Tuning a nanobody against a WWE domain-containing protein

The target, a WWE domain-containing protein from Cunninghamellaceae: MANNAEWVYAMGSSWNRYDSSTIKQIEYLWMRNASGWIKSKSFHSDFIYIDTNDLSMTYGSYTYVIARRCA

The starting nanobody: QVQLVETGGGLVQAGGSLRLSCAASGNISGIRVFGWFRQAPGKQRELVAAIFRSGLKKYADSVKGRFTISRDNTKGSVYLQMNSLKPEDTAVYYCAALDRLSLVPGFNYWGRGTQVTVSS

Structure prediction before any mutation:
Amino acid sequence: MANNAEWVYAMGSSWNRYDSSTIKQIEYLWMRNASGWIKSKSFHSDFIYIDTNDLSMTYGSYTYVIARRCA
Amino acid sequence: QVQLVETGGGLVQAGGSLRLSCAASGNISGIRVFGWFRQAPGKQRELVAAIFRSGLKKYADSVKGRFTISRDNTKGSVYLQMNSLKPEDTAVYYCAALDRLSLVPGFNYWGRGTQVTVSS
Repeated sequence: MANNAEWVYAMGSSWNRYDSSTIKQIEYLWMRNASGWIKSKSFHSDFIYIDTNDLSMTYGSYTYVIARRCA
Repeated sequence: QVQLVETGGGLVQAGGSLRLSCAASGNISGIRVFGWFRQAPGKQRELVAAIFRSGLKKYADSVKGRFTISRDNTKGSVYLQMNSLKPEDTAVYYCAALDRLSLVPGFNYWGRGTQVTVSS
């Protein structure tokens, strides 16, 4: 696994990067093939639901496609 | 490798409907998300709808309530039912697939696209 992996979420025509702390939390879930709620600075320190099997994030009533990319 | 082939595009009057189909072939076991994108001339390609492996669906705000994405697990086909079409929906529509293991940012596999033209 590359130590420089990042996670992004889709917003219309663009992909937005999460903050480094959130990336580490998502990477931990991904490495374990797991899903769960995490607290994310990128989302006002609110909880987001990350599904690394589905490649989705849910925040409030919104669902986003997420993707892993290696730097 | 995964190949995606779109069909169902065409010319339709405003208010009409079209159904796009995407046939997926090859090793699709790693695909987590299928999506429909569209690109109008001079604009960036945008995600229109996505269907996740779990059956969860996502739509762009501009098409919510008018378009429906679905998947036939028996055939490995993905569909976009487009109702109440507007001239603003005119674009090339692409089927795309996101693999869990990707070396590129974003969706890994792309069809060649199908033209949808909505006349007023």

The site is mostly strand surface, including the target's Leu55, Thr63 and Val65, with Asn53 and Asp54 in an adjoining loop and Trp30 on a helix. All three of the nanobody's CDR loops reach it, and residues are numbered sequentially along each chain. Nothing here was measured: structures and binding effects alike are computational predictions. Each variant is built on the current lead, initially the starting nanobody, and compared with it.

Variant 1. R53E reverses a charge in CDR2, where Arg53 hydrogen-bonds through its backbone to the target's Asp54. Is predicted binding tighter or looser? Result: neither, really, and the lead stays. Glu53 makes the same bond, which probably survives because it needs no particular side chain.

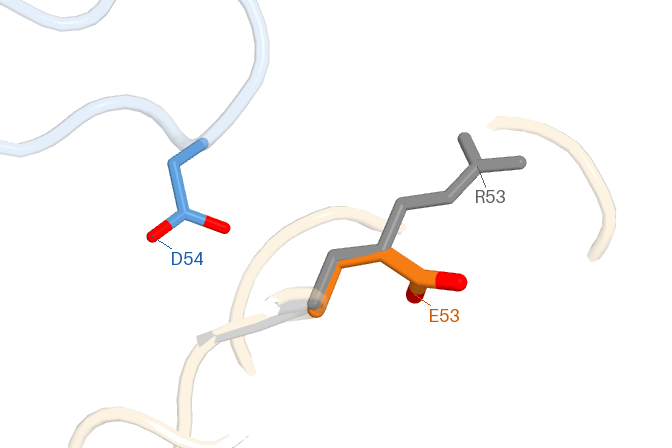
R53E beside the target's Asp54, with the old side chain gray, the new one orange and target residues blue. Each close-up shows one of several predicted models, with close polar atoms joined by dashes; some don't hold up in repeat predictions, and the text doesn't count them.

Variant 2. F52R replaces a CDR2 ring that rests against the target's Asp54, Leu55, Ser56, Thr63 and Val65. Does it improve the modelled fit? Result: no, predicted binding worsens sharply, and the mutation is dropped. No reliable bound arrangement emerges. A flexible, charged arginine is probably a poor substitute for a flat ring on this partly nonpolar patch.

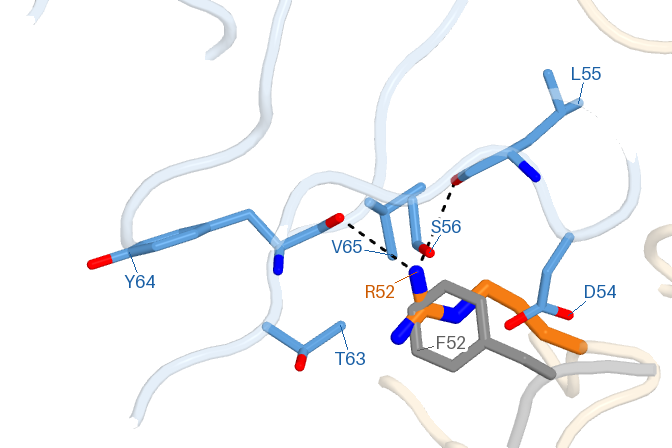
F52R among the target's Asp54, Leu55, Ser56, Thr63, Tyr64 and Val65.

Variant 3. R32Q alters CDR1, where Arg32 lies against the target's Asn53 and Leu55 and hydrogen-bonds to the Asn53 backbone. Does it reduce predicted affinity? Result: yes, greatly, so the lead stands. The complex can no longer be modelled with confidence. Glutamine may fail to reproduce arginine's contacts while still bringing a polar group close to Leu55.

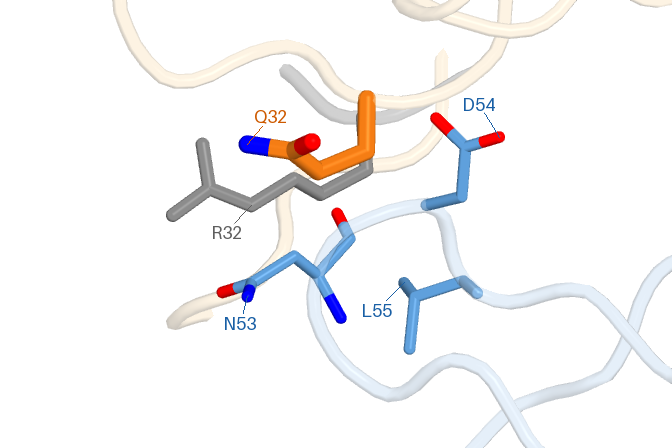
R32Q near the target's Asn53, Asp54 and Leu55.

Variant 4. R32Y puts a ring in place of that same arginine, while L98H replaces a CDR3 leucine touching the target's Leu55 and Ala67. Is this variant expected to bind worse? Result: yes, far worse, and it is set aside. Its placement on the target is uncertain. Two bulky, partly polar rings may crowd the target's Leu55, though either mutation alone could be responsible.

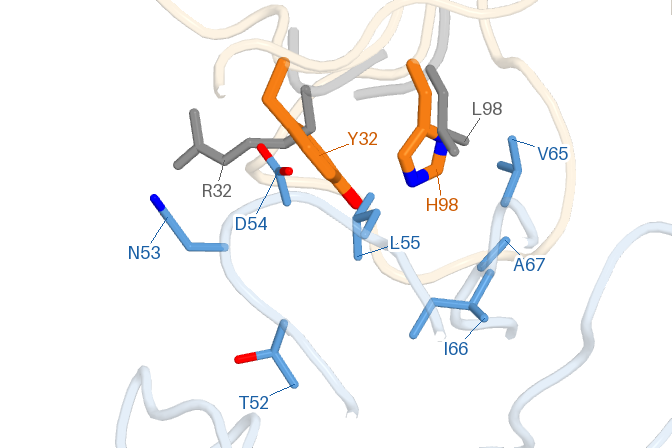
R32Y and L98H, overlaid on the earlier pose, around the target's Asn53, Leu55, Val65 and Ala67.

Variant 5. R32A trims the arginine beside the target's Asn53 and Leu55, and L103M replaces a CDR3 leucine that has no consistent target contact. What does the pair do to the modelled interaction? Result: it tightens it, and this becomes the current lead. Ala32 touches only Leu55, while Met103 reaches the target's Ala5, Arg68, Arg69 and Cys70. The binder's Arg53 now leans on and hydrogen-bonds to the target's Asn53, although Leu98 loses touch with Ala67. Methionine's reach may add useful packing, and alanine may let the neighboring loop settle, but their contributions cannot be separated.

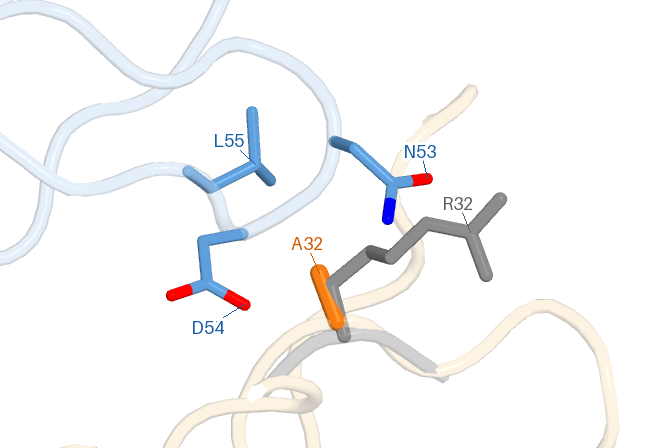
R32A near the target's Asn53, Asp54 and Leu55.

Variant 6. S54P changes a CDR2 serine that hydrogen-bonds to the target's Asp54 through both backbone and side chain. Does it weaken predicted binding? Result: yes, severely, and serine stays. No dependable complex is predicted. Proline has neither a hydroxyl nor a backbone NH to offer the aspartate, and its ring may also distort the loop.

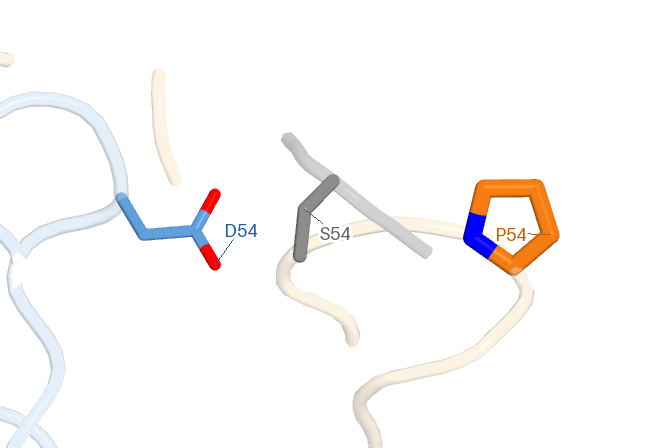
S54P, overlaid on the earlier pose, beside the target's Asp54.

Variant 7. V104S makes a CDR3 residue polar where the valine only grazes the target's Arg68. Should we expect tighter or looser binding? Result: neither to speak of, so valine remains. Ser104 just brushes the target's Arg68 and Arg69. The position seems too peripheral for this swap to matter.

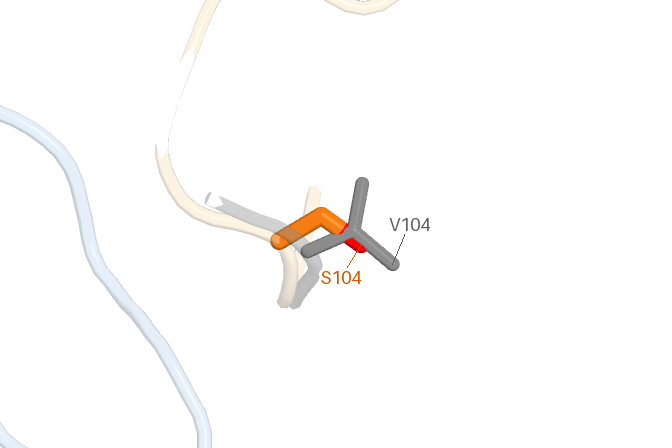
V104S, with no target residue close enough to be drawn.

Variant 8. A32H enlarges the alanine touching the target's Leu55, and S54V replaces the serine bonded to the target's Asp54. Do they improve the modelled complementarity? Result: no, predicted binding is much worse, and neither is kept. The nanobody finds no convincing position. Valine cannot make serine's side-chain hydrogen bond, and histidine may fit poorly by Leu55, so either could be the cause.

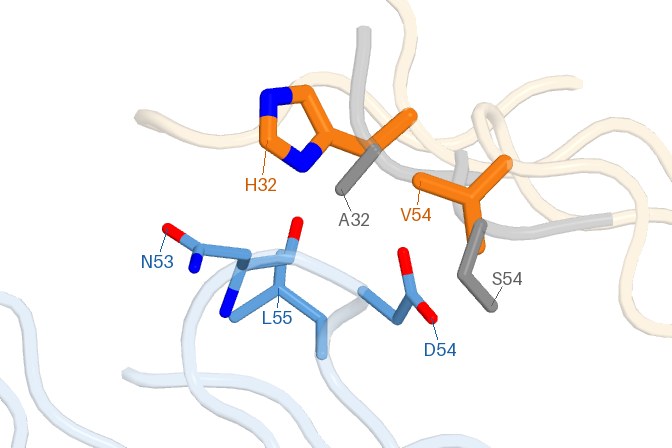
A32H and S54V near the target's Asn53, Asp54 and Leu55.

Variant 9. F52L keeps a hydrophobic residue where the binder's phenylalanine spans the target's Leu55, Thr63, Val65 and their neighbors. Does it lower the computed affinity? Result: yes, by a wide margin, and the lead is unchanged. The binding geometry becomes uncertain. With arginine and leucine both faring badly, the patch appears to need the ring's broad, flat shape as well as its nonpolar character.

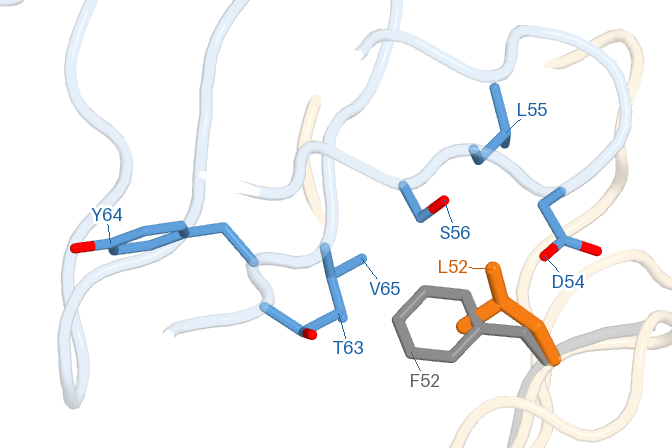
F52L, overlaid on the earlier pose, among the target's Asp54, Leu55, Ser56, Thr63 and Val65.

Variant 10. R53E is applied to an arginine that now bonds to the target's Asn53 as well as Asp54. With it comes P105T, replacing a CDR3 proline that rests on the target's Arg69. Is this variant predicted to bind worse? Result: yes, much worse, and it is discarded. No trustworthy pose is found. R53E was neutral earlier, but that was before the arginine gained its Asn53 contacts, so we cannot simply blame the threonine.

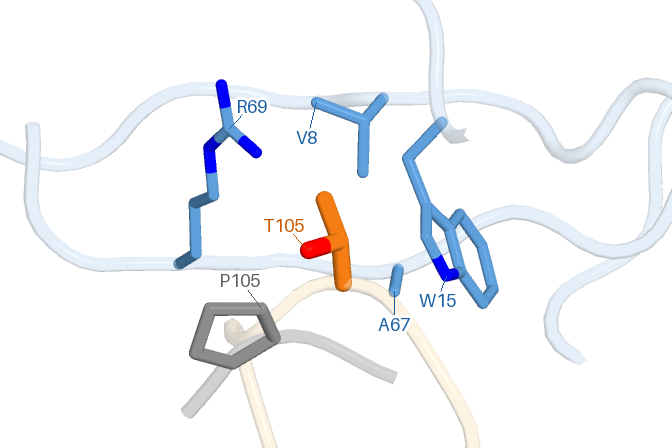
P105T, overlaid on the earlier pose, near the target's Val8, Trp15, Ala67 and Arg69.

Variant 11. L98V shortens the CDR3 leucine lying against the target's Leu55. What happens to the predicted interaction? Result: it loosens greatly, so leucine stays. Val98 only skims the target's Leu55 and Val65. The binder's Met103 also loses the target's Arg68 and Arg69, and its Arg53 loses a bond to the target's Asn53 backbone. Valine is probably too short to fill the space, and the loss of support seems to spread.

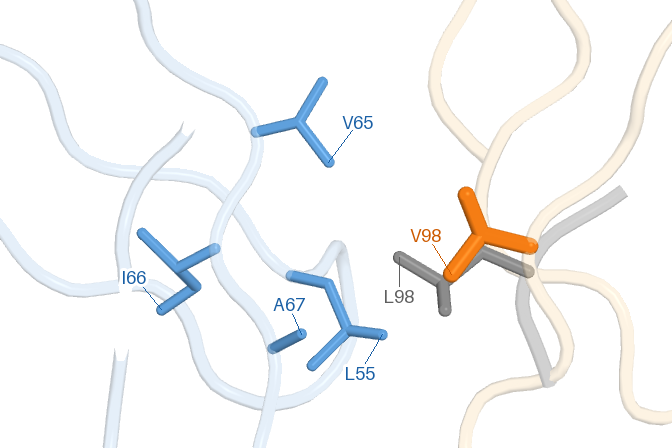
L98V near the target's Leu55, Val65, Ile66 and Ala67.

Variant 12. A32P replaces the alanine on the target's Leu55. R100F replaces a CDR3 arginine that lies along the target's Trp30, Asn53 and Leu55 and hydrogen-bonds to Asn33 and the Thr52 backbone. Do they weaken modelled binding? Result: yes, drastically, and both are dropped. The bound arrangement is left unresolved. Phenylalanine cannot supply those hydrogen bonds and proline may strain CDR1, but their effects are not isolated.

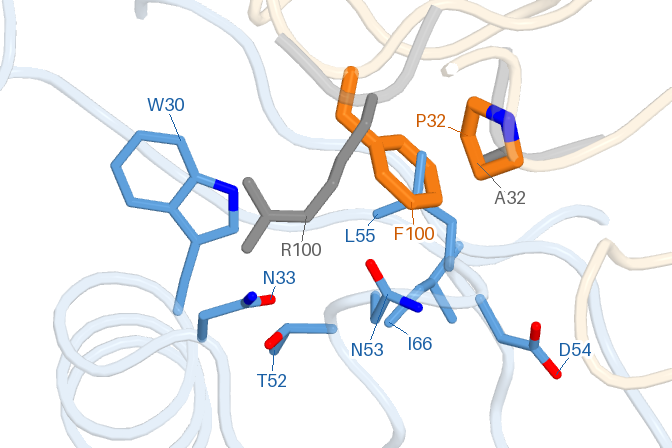
R100F and A32P, overlaid on the earlier pose, near the target's Trp30, Asn33, Thr52, Asn53 and Leu55.

Variant 13. K58T shortens a CDR2 lysine that hydrogen-bonds to the backbone of the target's Thr63. Is modelled binding tighter or looser? Result: tighter, and this variant becomes the current lead. Thr58 keeps the bond and also nestles against Thr63. The framework's Leu47 gains a backbone-to-backbone hydrogen bond with the target's Gly12, and Leu98 regains Ala67, though the binder's Arg53 gives up its bond to the target's Asn53 backbone. A compact polar residue probably lets the surfaces sit closer than lysine does.

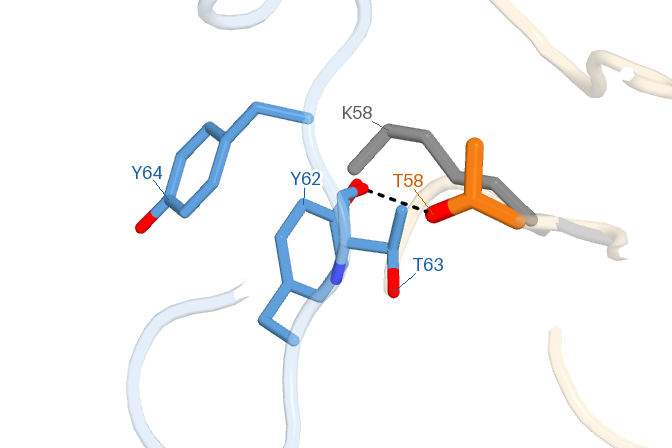
K58T beside the target's Tyr62, Thr63 and Tyr64.

Variant 14. F52L replaces the ring over the target's Leu55, Thr63 and Val65, while R100L replaces the arginine that touches Trp30 and bonds to Asn33 and Thr52. Does the pair improve the predicted fit? Result: no, modelled binding deteriorates badly, and the lead holds. There is no credible pose to inspect. F52L was already damaging alone, so this says little about leucine at position 100.

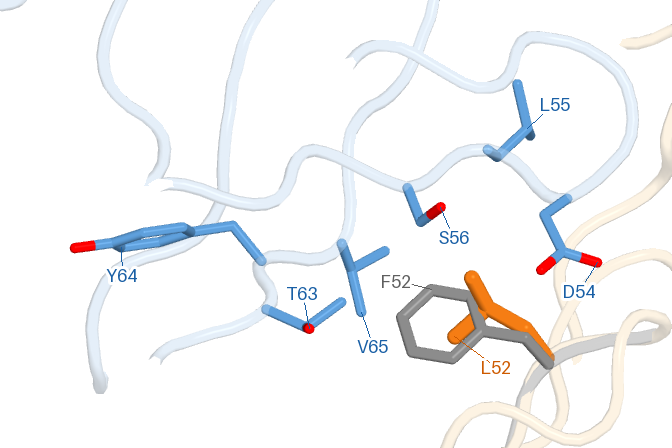
F52L, overlaid on the earlier pose, among the target's Asp54, Leu55, Ser56, Thr63 and Val65.

Variant 15. S54G removes the hydroxyl bonded to the target's Asp54, and L98H replaces the leucine touching the target's Leu55 and Ala67. Do they reduce expected affinity? Result: yes, steeply, and neither is carried forward. The nanobody cannot be placed reliably. Losing a hydrogen bond and setting a polar ring on a nonpolar patch are both plausible costs, but neither mutation is tested alone.

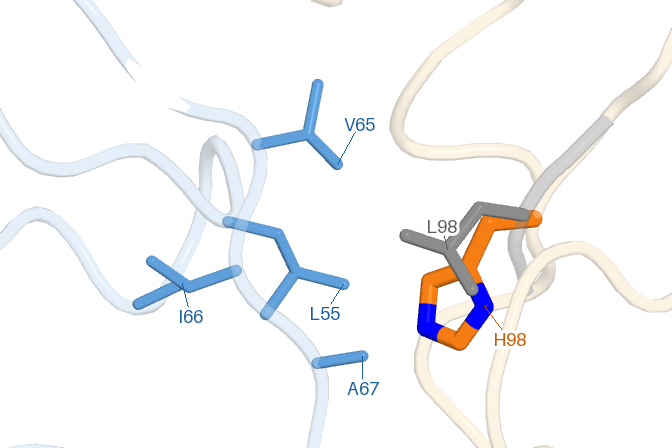
L98H, overlaid on the earlier pose, near the target's Leu55, Val65, Ile66 and Ala67.

Variant 16. F52L again replaces the ring on the target's Leu55 and Val65 patch, now alongside P105L at the proline touching the target's Arg69. Is this variant expected to bind worse? Result: yes, far worse, so it is rejected. The modelled complex is again uncertain. Losing the phenylalanine could account for that, leaving the effect of Leu105 unknown.

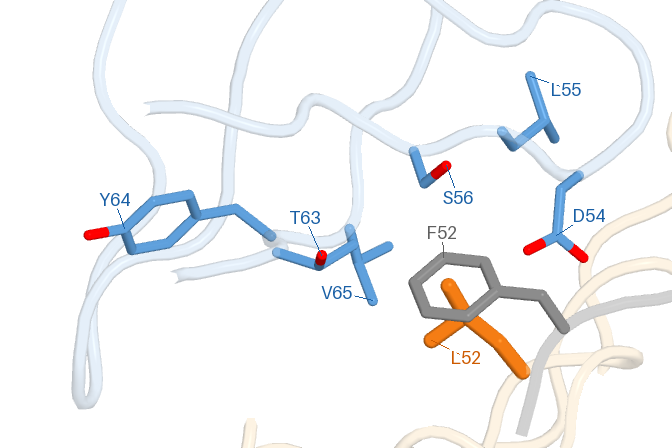
F52L among the target's Asp54, Leu55, Ser56, Thr63, Tyr64 and Val65.

Variant 17. P105G removes the CDR3 proline ring that rests on the target's Arg69. What does it do to the computed interaction? Result: it tightens it, giving a new current lead. Gly105 forms a backbone-to-backbone hydrogen bond with the target's Arg68, while Leu98 loses its contact with Ala67. Glycine frees a backbone NH and allows angles that larger residues resist, which probably helps the loop meet the target's strand.

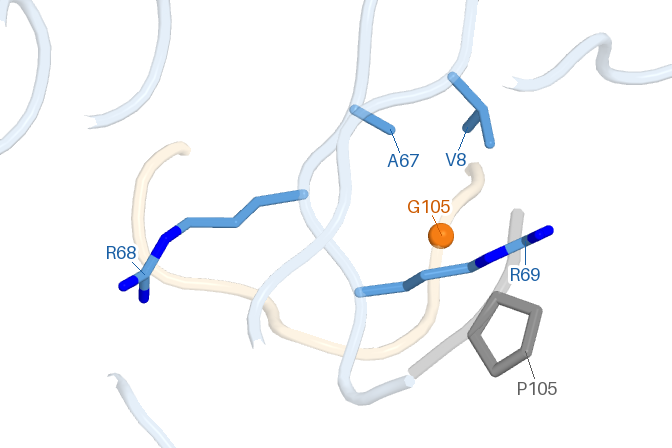
P105G near the target's Val8, Ala67, Arg68 and Arg69.

Variant 18. L101M replaces a CDR3 leucine lying against the target's Trp30. Does it weaken predicted binding? Result: no, binding looks about the same, and leucine is retained. Met101 makes the same contact, suggesting that either nonpolar side chain covers the tryptophan adequately.

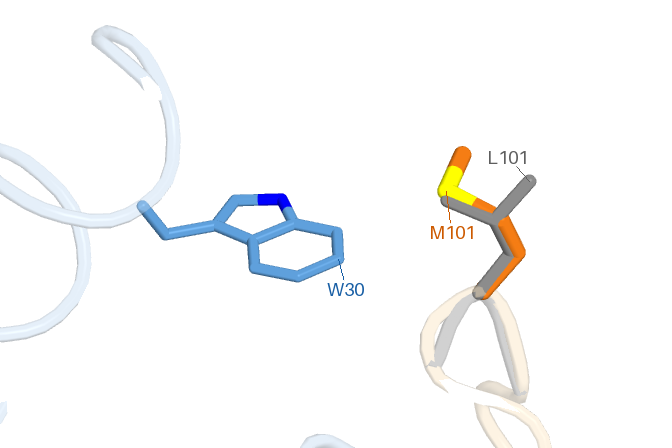
L101M beside the target's Trp30.

The best design overall is the lead from variant 17, carrying R32A, K58T, L103M and P105G. It is predicted to bind far better than the starting nanobody, with a confidently modelled interface.

Its sequence: QVQLVETGGGLVQAGGSLRLSCAASGNISGIAVFGWFRQAPGKQRELVAAIFRSGLKTYADSVKGRFTISRDNTKGSVYLQMNSLKPEDTAVYYCAALDRLSMVGGFNYWGRGTQVTVSS

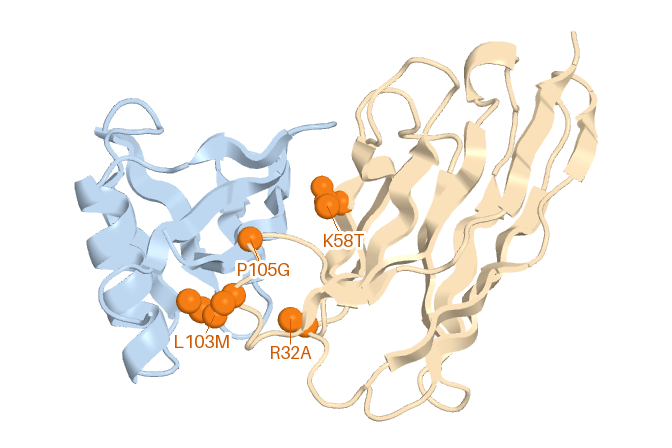
The whole final complex, with the target pale blue, the binder pale orange and the side chains that differ from the start as orange spheres.

What does this target want from a binder? The predictions favor close nonpolar cover around its Leu55 and Val65, supplied by a flat aromatic ring at binder position 52 and a full-length leucine at 98. They favor a compact hydrogen-bonding threonine at 58 against the target's Thr63, and a serine at 54 that bonds twice to its Asp54. The binder's Arg100 links the target's Trp30, Asn33 and Thr52 and seems worth keeping, though it was never changed alone.

Along the target's strand from Arg68 to Cys70, the predictions favor backbone pairing, which the binder's Gly105 and Met103 both provide in the final model. Met103 also adds side-chain packing, but its benefit is known only together with a small alanine at 32. There is some freedom at 101, where leucine and methionine serve about equally, and at the peripheral position 104.

The predictions argue against arginine or leucine at 52, valine at 98, proline at 54 and glutamine at 32. Rings at 32 and histidine at 98 are also suspect, although they appear only in double mutants.